Q: The target is a DUF4258 domain-containing protein from Gimesia: MPTTHTAEKRVRRAEEYRTRFQTKRDPEALNWILKNRLHSGMSRNSVEKEIGEEGEFQEASKWLKATGGTFRTSDDAYRWGPDESGRSVYLIFRDDVLVNFDPKDFDLD

The starting antibody Fv, numbered sequentially along each chain, is: VH: EVQLVESGGGLVKPGGSLKLSCAASGFTFDDQIISWVRQSPEKRLEWVAEVNLGKGSTYYPDTLTGRFTISRDNAKNTLYLEMTSLRSEDTAMYYCASDYEDKDYWGQGTLVTVSA VL: DIVMTQSPSSLAVSVGEKVTMSCRSSQSIGVIVGGKLLLAWFQQKPGQSPKMLIYWASTRYSGVPDRFTGSGSGTDFTLTISSVQAEDLAVYYCKQLGPPQTFGGGTKLEIK

In silico complex, binder last:
Amino acid sequence: MPTTHTAEKRVRRAEEYRTRFQTKRDPEALNWILKNRLHSGMSRNSVEKEIGEEGEFQEASKWLKATGGTFRTSDDAYRWGPDESGRSVYLIFRDDVLVNFDPKDFDLD
Amino acid sequence: EVQLVESGGGLVKPGGSLKLSCAASGFTFDDQIISWVRQSPEKRLEWVAEVNLGKGSTYYPDTLTGRFTISRDNAKNTLYLEMTSLRSEDTAMYYCASDYEDKDYWGQGTLVTVSA
Amino acid sequence: DIVMTQSPSSLAVSVGEKVTMSCRSSQSIGVIVGGKLLLAWFQQKPGQSPKMLIYWASTRYSGVPDRFTGSGSGTDFTLTISSVQAEDLAVYYCKQLGPPQTFGGGTKLEIK
């Protein structure tokens, strides 16, 4: 079945990108995961599983939100990176759920 | 009107201690992230402490950990910076600042001079 | 910690001239939340506290005139004032916004 084979290719692609980020700190791989595998409303645990590693806690700030998103002092930020280019990605969680996230924010570097 | 007012600066000898205050008004105190930033006589700016008043968490640069401590009095809407083992290089204007909301608030600063 | 180096340390220009000043980081500035760069610019006029001009490398803070433009990526960032006014006499600081936040040494702008 083409649908079954397509689903298997998508799973293998996601696993390939996790490995590239884990072993090479590949910026393209991380951006692909952020754009294609994450959405607002995911638990932090699910986000960590999709990226393939735990984030590092950081103090949240209004600068770490999507355009048009909100900030609260109760929010937590977690950092992934630095990647091979020296960049880090910060994601914001409210009550352990991904907020202030827009996949379009990761279309380009 | 939102306002941050620092006080408690002064002249202190090396090895001494000093407690600075940052009085906040015009917003809900315990829903803020407030930083202490100092400016040397050479005009260099340095972050020296931060508190998330909502969570209660505090953060310091590694070089200042153990010497500088934030405390607070919620009833007075006041944040304190307790400084110990002061050195000449701690001489600076000390500001408290908030960048929590969409606006950038700074106090007027309080001068600390560490001199024998 | 990320070291921020600004140049020149000072400059003097006439009203109406274009000014460009540089901020260089020891490491690539973090790209966060859709490619937004964690780099800000502050203005400190004589006798005043610093005020934010630019955040996310290129976004003007509320009320900042459009003659102020921020640009750059990676390790190299620029603040440009397209037509300097007398009120722009100040020291300008860059600041990287990743933890721990660090400031540049400043660029003093004087008006001839």
């Amino acid at each position: 079945m083409p649908t079954t084979h397509t689903a298997e290719k998508r799973v293998r692609r996601a696993e390939e990108y996790r490995t590239r980020f884990q072993t090479k700190r590949d910026p393209e791989a991380l951006n692909w995961i952020l754009k294609n595998r994450l959405h607002s409303g995911m638990s932090r645990n699910s986000v960590e599983k999709e990226i393939g590693e735990e984030g590092e806690f950081q103090e949240a700030s209004k600068w770490l939100k999507a355009t048009g998103g909100t900030f609260r002092t109760s929010d937590d930020a977690y950092r992934w990176g630095p990647d091979e280019s020296g960049r880090s990605v910060y994601l914001i969680f409210r009550d352990d759920v991904l907020v202030n996230f827009d996949p379009k924010d990761f279309d380009l570097d | 009107e939102v306002q941050l007012v620092e006080s408690g600066g002064g002249l202190v000898k090396p090895g001494g201690s000093l407690k600075l205050s940052c009085a906040a008004s015009g917003f809900t105190f315990d829903d803020q992230i407030i930083s202490w930033v100092r400016q040397s006589p050479e005009k260099r700016l340095e972050w020296v402490a931060e508190v998330n008043l909502g969570k209660g968490s505090t953060y310091y640069p590694d070089t200042l950990t153990g010497r500088f401590t934030i405390s607070r009095d919620n009833a007075k809407n006041t944040l304190y910076l307790e400084m110990t083992s002061l050195r000449s290089e701690d001489t600076a204007m000390y500001y408290c600042a908030s960048d929590y909301e969409d606006k950038d608030y700074w106090g007027q600063g309080t001068l600390v001079t560490v001199s024998a | 910690d990320i070291v921020m180096t600004q140049s020149p340390s000072s400059l003097a220009v006439s009203v109406g001239e274009k000014v460009t000043m540089s901020c260089r980081s020891s490491q690539s500035i973090g790209v966060i939340v859709g490619g937004k760069l964690l780099l800000a610019w502050f203005q400190q006029k004589p006798g005043q506290s610093p005020k934010m001009l630019i955040y996310w490398a290129s976004t003007r803070y509320s009320g900042v005139p459009d003659r102020f433009t921020g640009s750059g990526s990676g390790t190299d960032f620029t603040l440009t004032i397209s037509s300097v006014q007398a009120e722009d006499l100040a020291v300008y600081y860059c600041k990287q916004l990743g933890p721990p936040q660090t400031f540049g040494g400043g660029t003093k702008l004087e008006i001839k």

A: All structures and binding effects described here are predicted, not measured.

Q: The first round changes I to V at position 33 and D to S at position 99 in VH, plus L to K at position 38 in VL. What do the original residues touch?

A: VH I33 rests on the target's F71, VH D99 hydrogen-bonds to its W63, and VL L38 lies against its L64 and Y90. Predicted affinity falls, so the start remains the working design. VH V33 and VL K38 keep those neighbors, but VH S99 trades the hydrogen bond for contact with target K62. That loss, or a charge beside hydrophobic side chains, may be responsible.

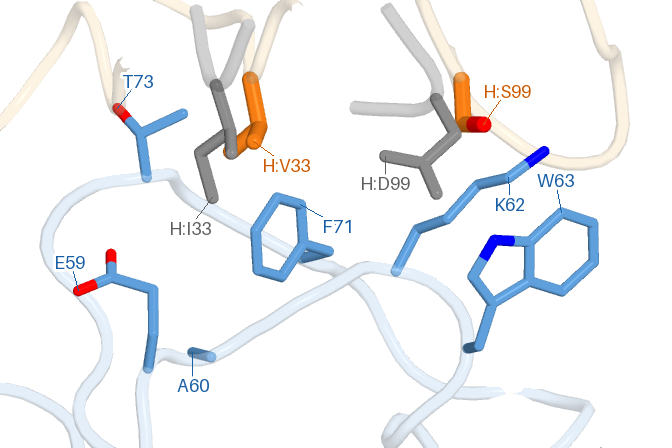
VH I to V at 33 and D to S at 99 near target K62, W63 and F71, with old side chains gray, new ones orange and target residues blue. The close-ups each come from a single predicted structure, whose polar contacts are dashed; the description keeps to bonds found in a majority of the models.

Q: What about Q to L at VH position 32 with G to E at VL position 35?

A: The originals only graze target T73 and D105, respectively. Computed binding holds steady, and neither change is kept. The leucine stays peripheral and the glutamate finds no stable partner.

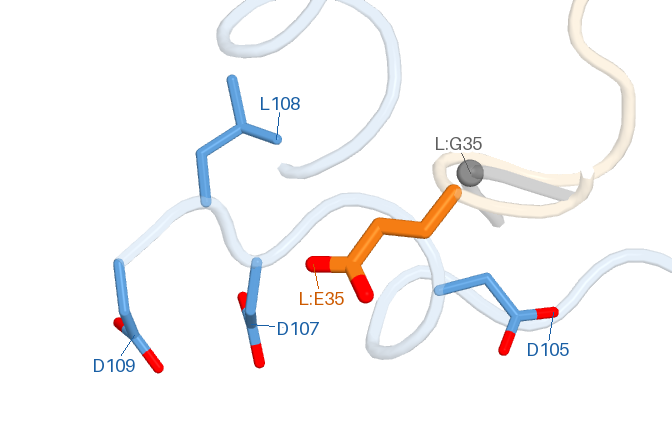
VL G to E at 35, with target D105, D107 and L108.

Q: And Y to V at position 55 with G to R at position 98, both in VL?

A: Framework residue VL Y55 leans on target W63, while VL G98, in CDR-L3, brushes target Y90. The calculation has no real preference, so the start stays. Valine still meets W63. Arginine reaches Y90 but approaches the target's R79, where repulsion may offset the added packing.

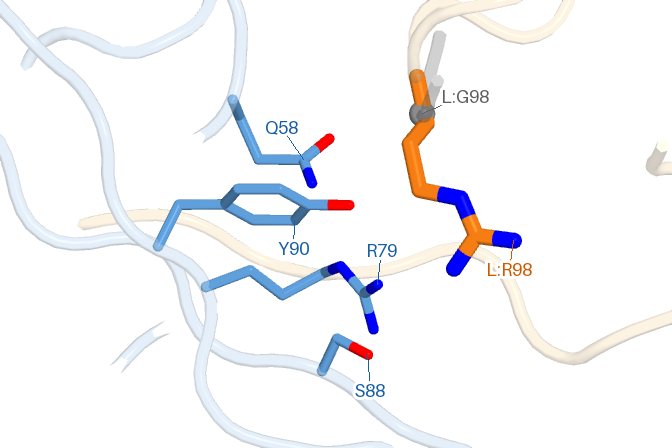
VL G to R at 98, with target Q58, R79 and Y90.

Q: What does I to V at VH position 33 do alone?

A: This CDR-H1 isoleucine sits against target F71. Predicted affinity is essentially unchanged, and isoleucine stays. Valine preserves the contact, suggesting that the first round's decline involves its other changes.

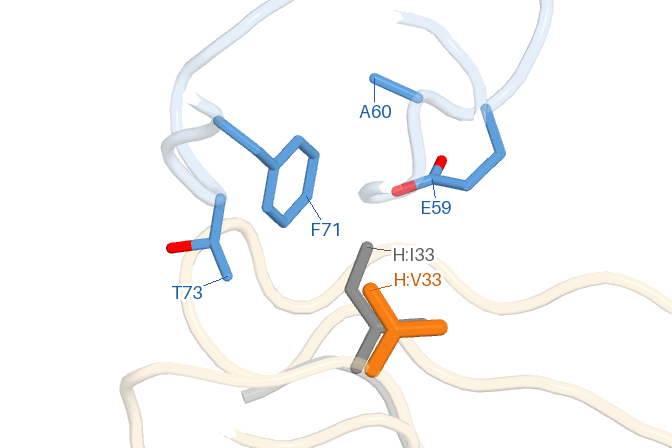
VH I to V at 33, with target F71 and T73.

Q: Next comes Q to L at VH position 32, with V to Y at position 33 and G to W at position 35 in VL.

A: VH Q32 and VL G35 skim the target, and VL V33 touches target A66. By the model, the variant is about as likely to bind, and it is set aside. The tyrosine adds target K65, D105 and F106, while the other two remain marginal. Lost hydrogen bonds to target T73 and S85 may cancel the gain.

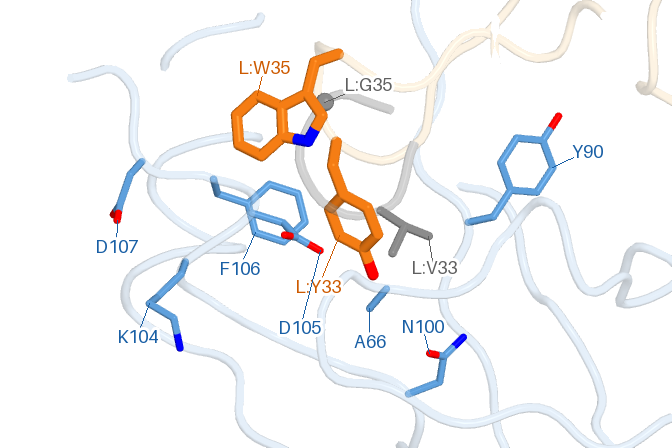
VL V to Y at 33 and G to W at 35, with target A66, D105, F106 and D107.

Q: How does Y to E at VL position 55 fare?

A: The tyrosine packs against target W63. Replacing it is predicted to boost binding, and this becomes the working design. Glutamate hydrogen-bonds to W63, plausibly through the indole NH, and VL W56 gains contact with target K65. A polar partner may suit this spot better than packing alone.

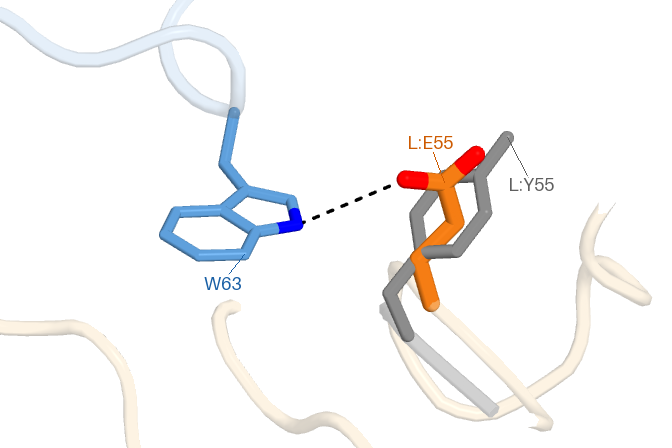
VL Y to E at 55, with target W63.

Q: Now VL takes S to H at position 28, I to Y at position 32 and G to L at position 98.

A: In CDR-L1, VL S28 hydrogen-bonds to the target's S85 backbone and touches its R87, while VL I32 contacts its L64. VL G98 grazes target Y90. Computed binding goes up, and all three carry forward. VL Y32 nestles among target L30, N31, L34, R87, V89 and F106, hydrogen-bonds to D83 and pairs backbones with S88. VL H28 lies on target G86 and R87, and VL L98 on Y90. The tyrosine looks important, though this round cannot apportion credit.

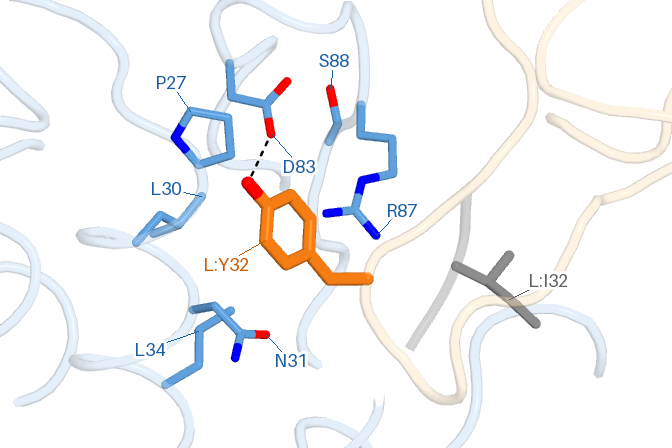
VL I to Y at 32, with the old binder overlaid on the new pose, near target L30, N31, L34 and D83.

Q: What about V to I at position 31 and L to Y at position 37 in VL?

A: VL V31 rests on target Y90, and VL L37 has no lasting contact. The pair is favored by the calculation and joins the working design. Isoleucine keeps Y90, and its backbone hydrogen-bonds to target R87. Tyrosine both packs against and hydrogen-bonds to R87, while VL G30 pairs backbones with target S88. Together they probably secure CDR-L1 better.

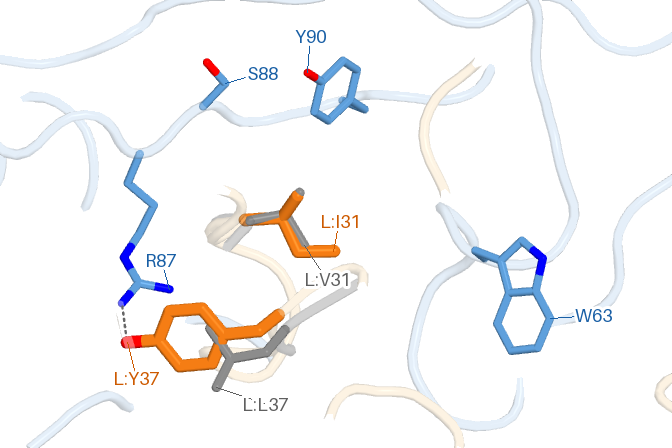
VL V to I at 31 and L to Y at 37, with target R87, S88 and Y90.

Q: Suppose VL takes V to R at position 33 and L to F at position 97.

A: VL V33 now lies against target D105 and F106, and VL L97 against W63. Predicted affinity falls sharply, so both are dropped. Arginine forms a salt bridge with D105 and further hydrogen bonds, but leaves F106. Phenylalanine still touches W63. VL G30 loses its backbone pairing and VL Y37 its packing on target R87, so the bulkier residues may displace the loop.

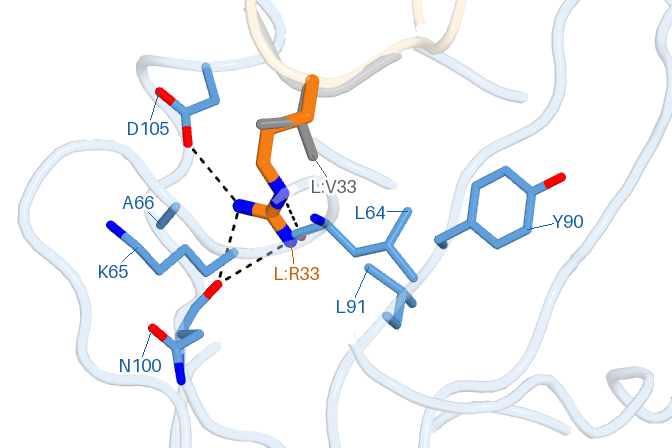
VL V to R at 33, with target L64, K65, N100 and D105.

Q: And Y to F at VL position 32 alone?

A: The tyrosine occupies the pocket around target L30, L34 and F106 and hydrogen-bonds to D83. Computed binding goes down steeply, and tyrosine stays. Phenylalanine keeps much of the hydrophobic packing but loses D83 and N31, while VL I31 and Y37 lose their hydrogen bonds to target R87. The hydroxyl seems to help position the surrounding loop.

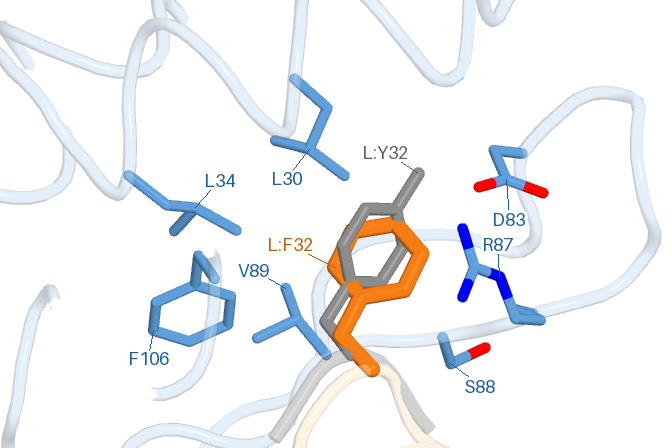
VL Y to F at 32, with target L30, L34, D83 and F106.

Q: What if VL has Y to H at position 32, G to S at position 35 and L to F at position 98?

A: VL Y32 fills its pocket, VL G35 skims target R87 and L108, and VL L98 contacts target Q58 and Y90. This variant is far less likely to bind, by the model, and is discarded. Histidine retains the D83 hydrogen bond and most packing, serine hardly engages, and phenylalanine loses Q58. These contacts do not explain so large a drop.

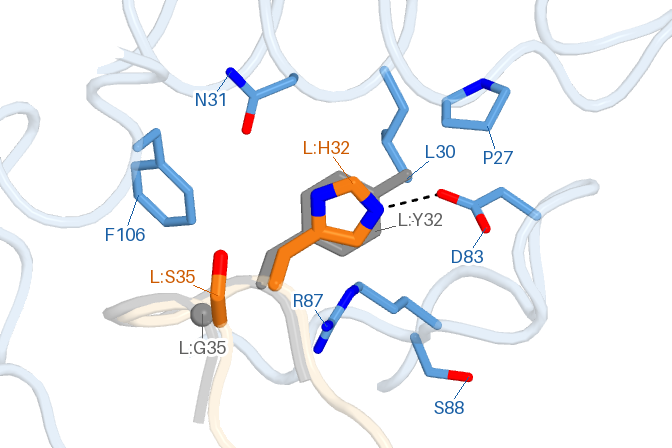
VL Y to H at 32 and G to S at 35, with target L30, D83 and R87.

Q: How about Y to E at position 32 with G to L at position 35 in VL?

A: Again, the tyrosine bonds to target D83 and the glycine is barely involved. The pair is disfavored by the calculation and is not kept. Leucine gains packing on target R87 and L108, but glutamate abandons L30 and L34 and sits near the like-charged D83, probably a poor exchange.

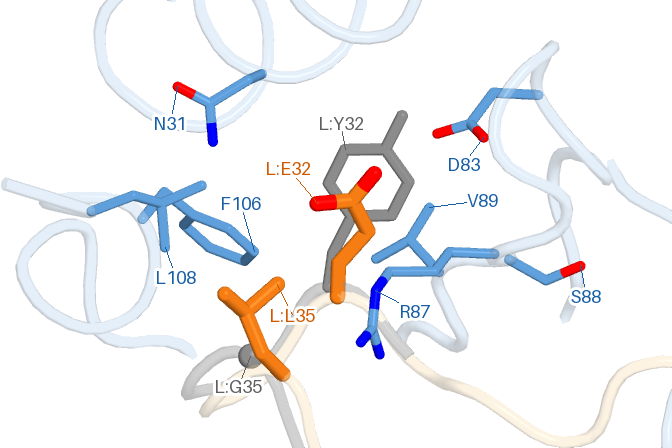
VL Y to E at 32 and G to L at 35, with target D83, R87 and L108.

Q: Consider D to A at VH position 99, with Y to N at position 37 and L to F at position 38 in VL.

A: VH D99 now touches target K62, VL Y37 holds R87, and VL L38 meets W63 and L64. The set is predicted to diminish binding greatly, leaving the working design as it is. Alanine scarcely reaches K62, asparagine loses R87, and phenylalanine keeps the leucine's partners. Shortening the first two side chains may be the cost, though neither is isolated.

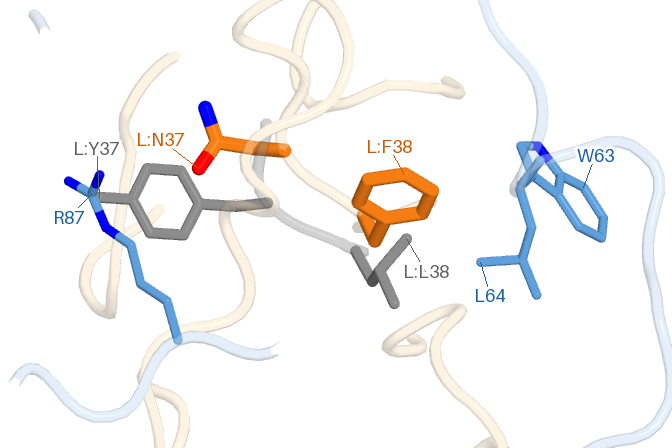
VL L to F at 38 and Y to N at 37, with target W63, L64 and R87.

Q: What about K to R at VH position 103, with G to A at position 30 and G to D at position 34 in VL?

A: VH K103 brushes target K62, while the glycines make backbone hydrogen bonds to target S88 and D105, respectively. Predicted affinity falls a long way, and none is kept. Arginine remains peripheral, both backbone bonds disappear, and VL D34 sits against the acidic D105. The loop may need backbone shapes that glycine adopts most easily.

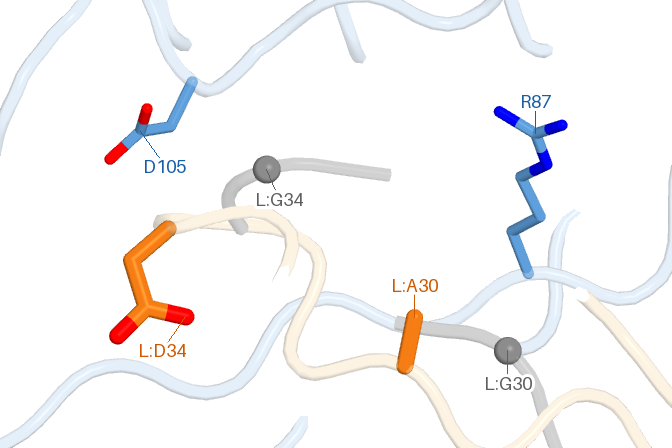
VL G to D at 34 and G to A at 30, with target R87 and D105.

Q: And Y to L at VL position 32?

A: The tyrosine combines pocket packing with its bond to target D83. Computed binding goes down, so it stays. Leucine keeps target L30, V89 and F106 but misses N31, L34 and D83, suggesting an incomplete fit. The contacts leave unclear why it costs less than phenylalanine.

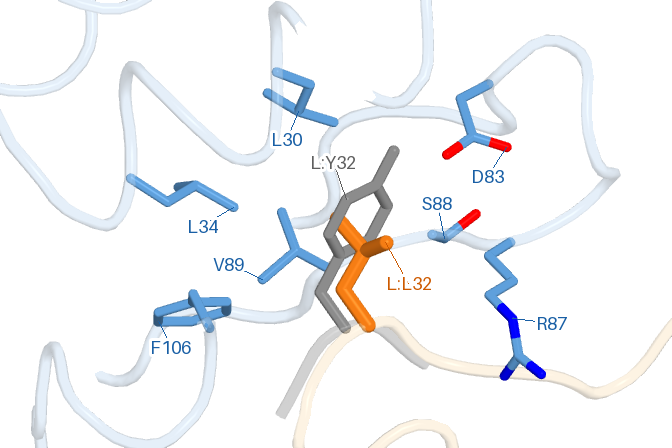
VL Y to L at 32, with target L30, L34, D83 and F106.

Q: Which design is best overall?

A: The one from round eight, carrying VL H28, I31, Y32, Y37, E55 and L98. Its predicted affinity is far above the start's, and its modelled interface is confident.

Its sequence is: VH: EVQLVESGGGLVKPGGSLKLSCAASGFTFDDQIISWVRQSPEKRLEWVAEVNLGKGSTYYPDTLTGRFTISRDNAKNTLYLEMTSLRSEDTAMYYCASDYEDKDYWGQGTLVTVSA VL: DIVMTQSPSSLAVSVGEKVTMSCRSSQHIGIYVGGKYLLAWFQQKPGQSPKMLIEWASTRYSGVPDRFTGSGSGTDFTLTISSVQAEDLAVYYCKQLLPPQTFGGGTKLEIK

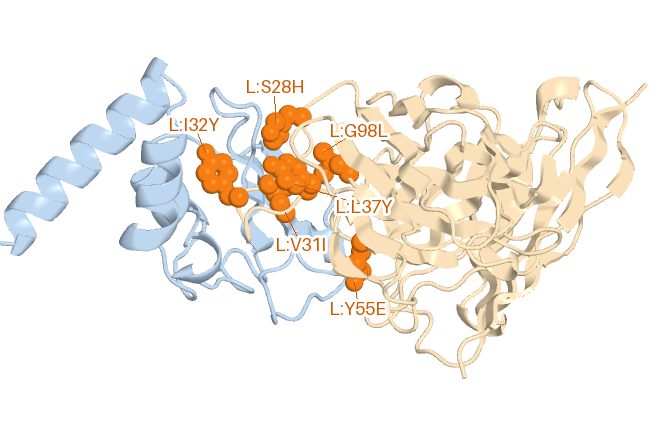
The final complex, with the target pale blue, the binder pale orange and side chains differing from the start as orange spheres.

Q: What does this target want from a binder?

A: The predictions favor a CDR-L1 anchored by tyrosine at VL 32, filling a hydrophobic pocket while hydrogen-bonding to target D83. They also favor tyrosine at VL 37 against target R87, aliphatic residues at VL 31 and 98 against Y90, and glycines at VL 30 and 34 for backbone pairing. Around target W63, they support keeping VL L38, W56 and L97 and using glutamate at VL 55, although its hydrogen bond is not evident in the final model. VH D31, N52 and K55 supply polar contacts to target T73 through D76.

Avoid replacing VL Y32, and be wary of acids facing target D83 or D105, shortening VH D99, or enlarging VL 33 and 97 together. Extra contacts seem to help little when they cost the loop its existing hold.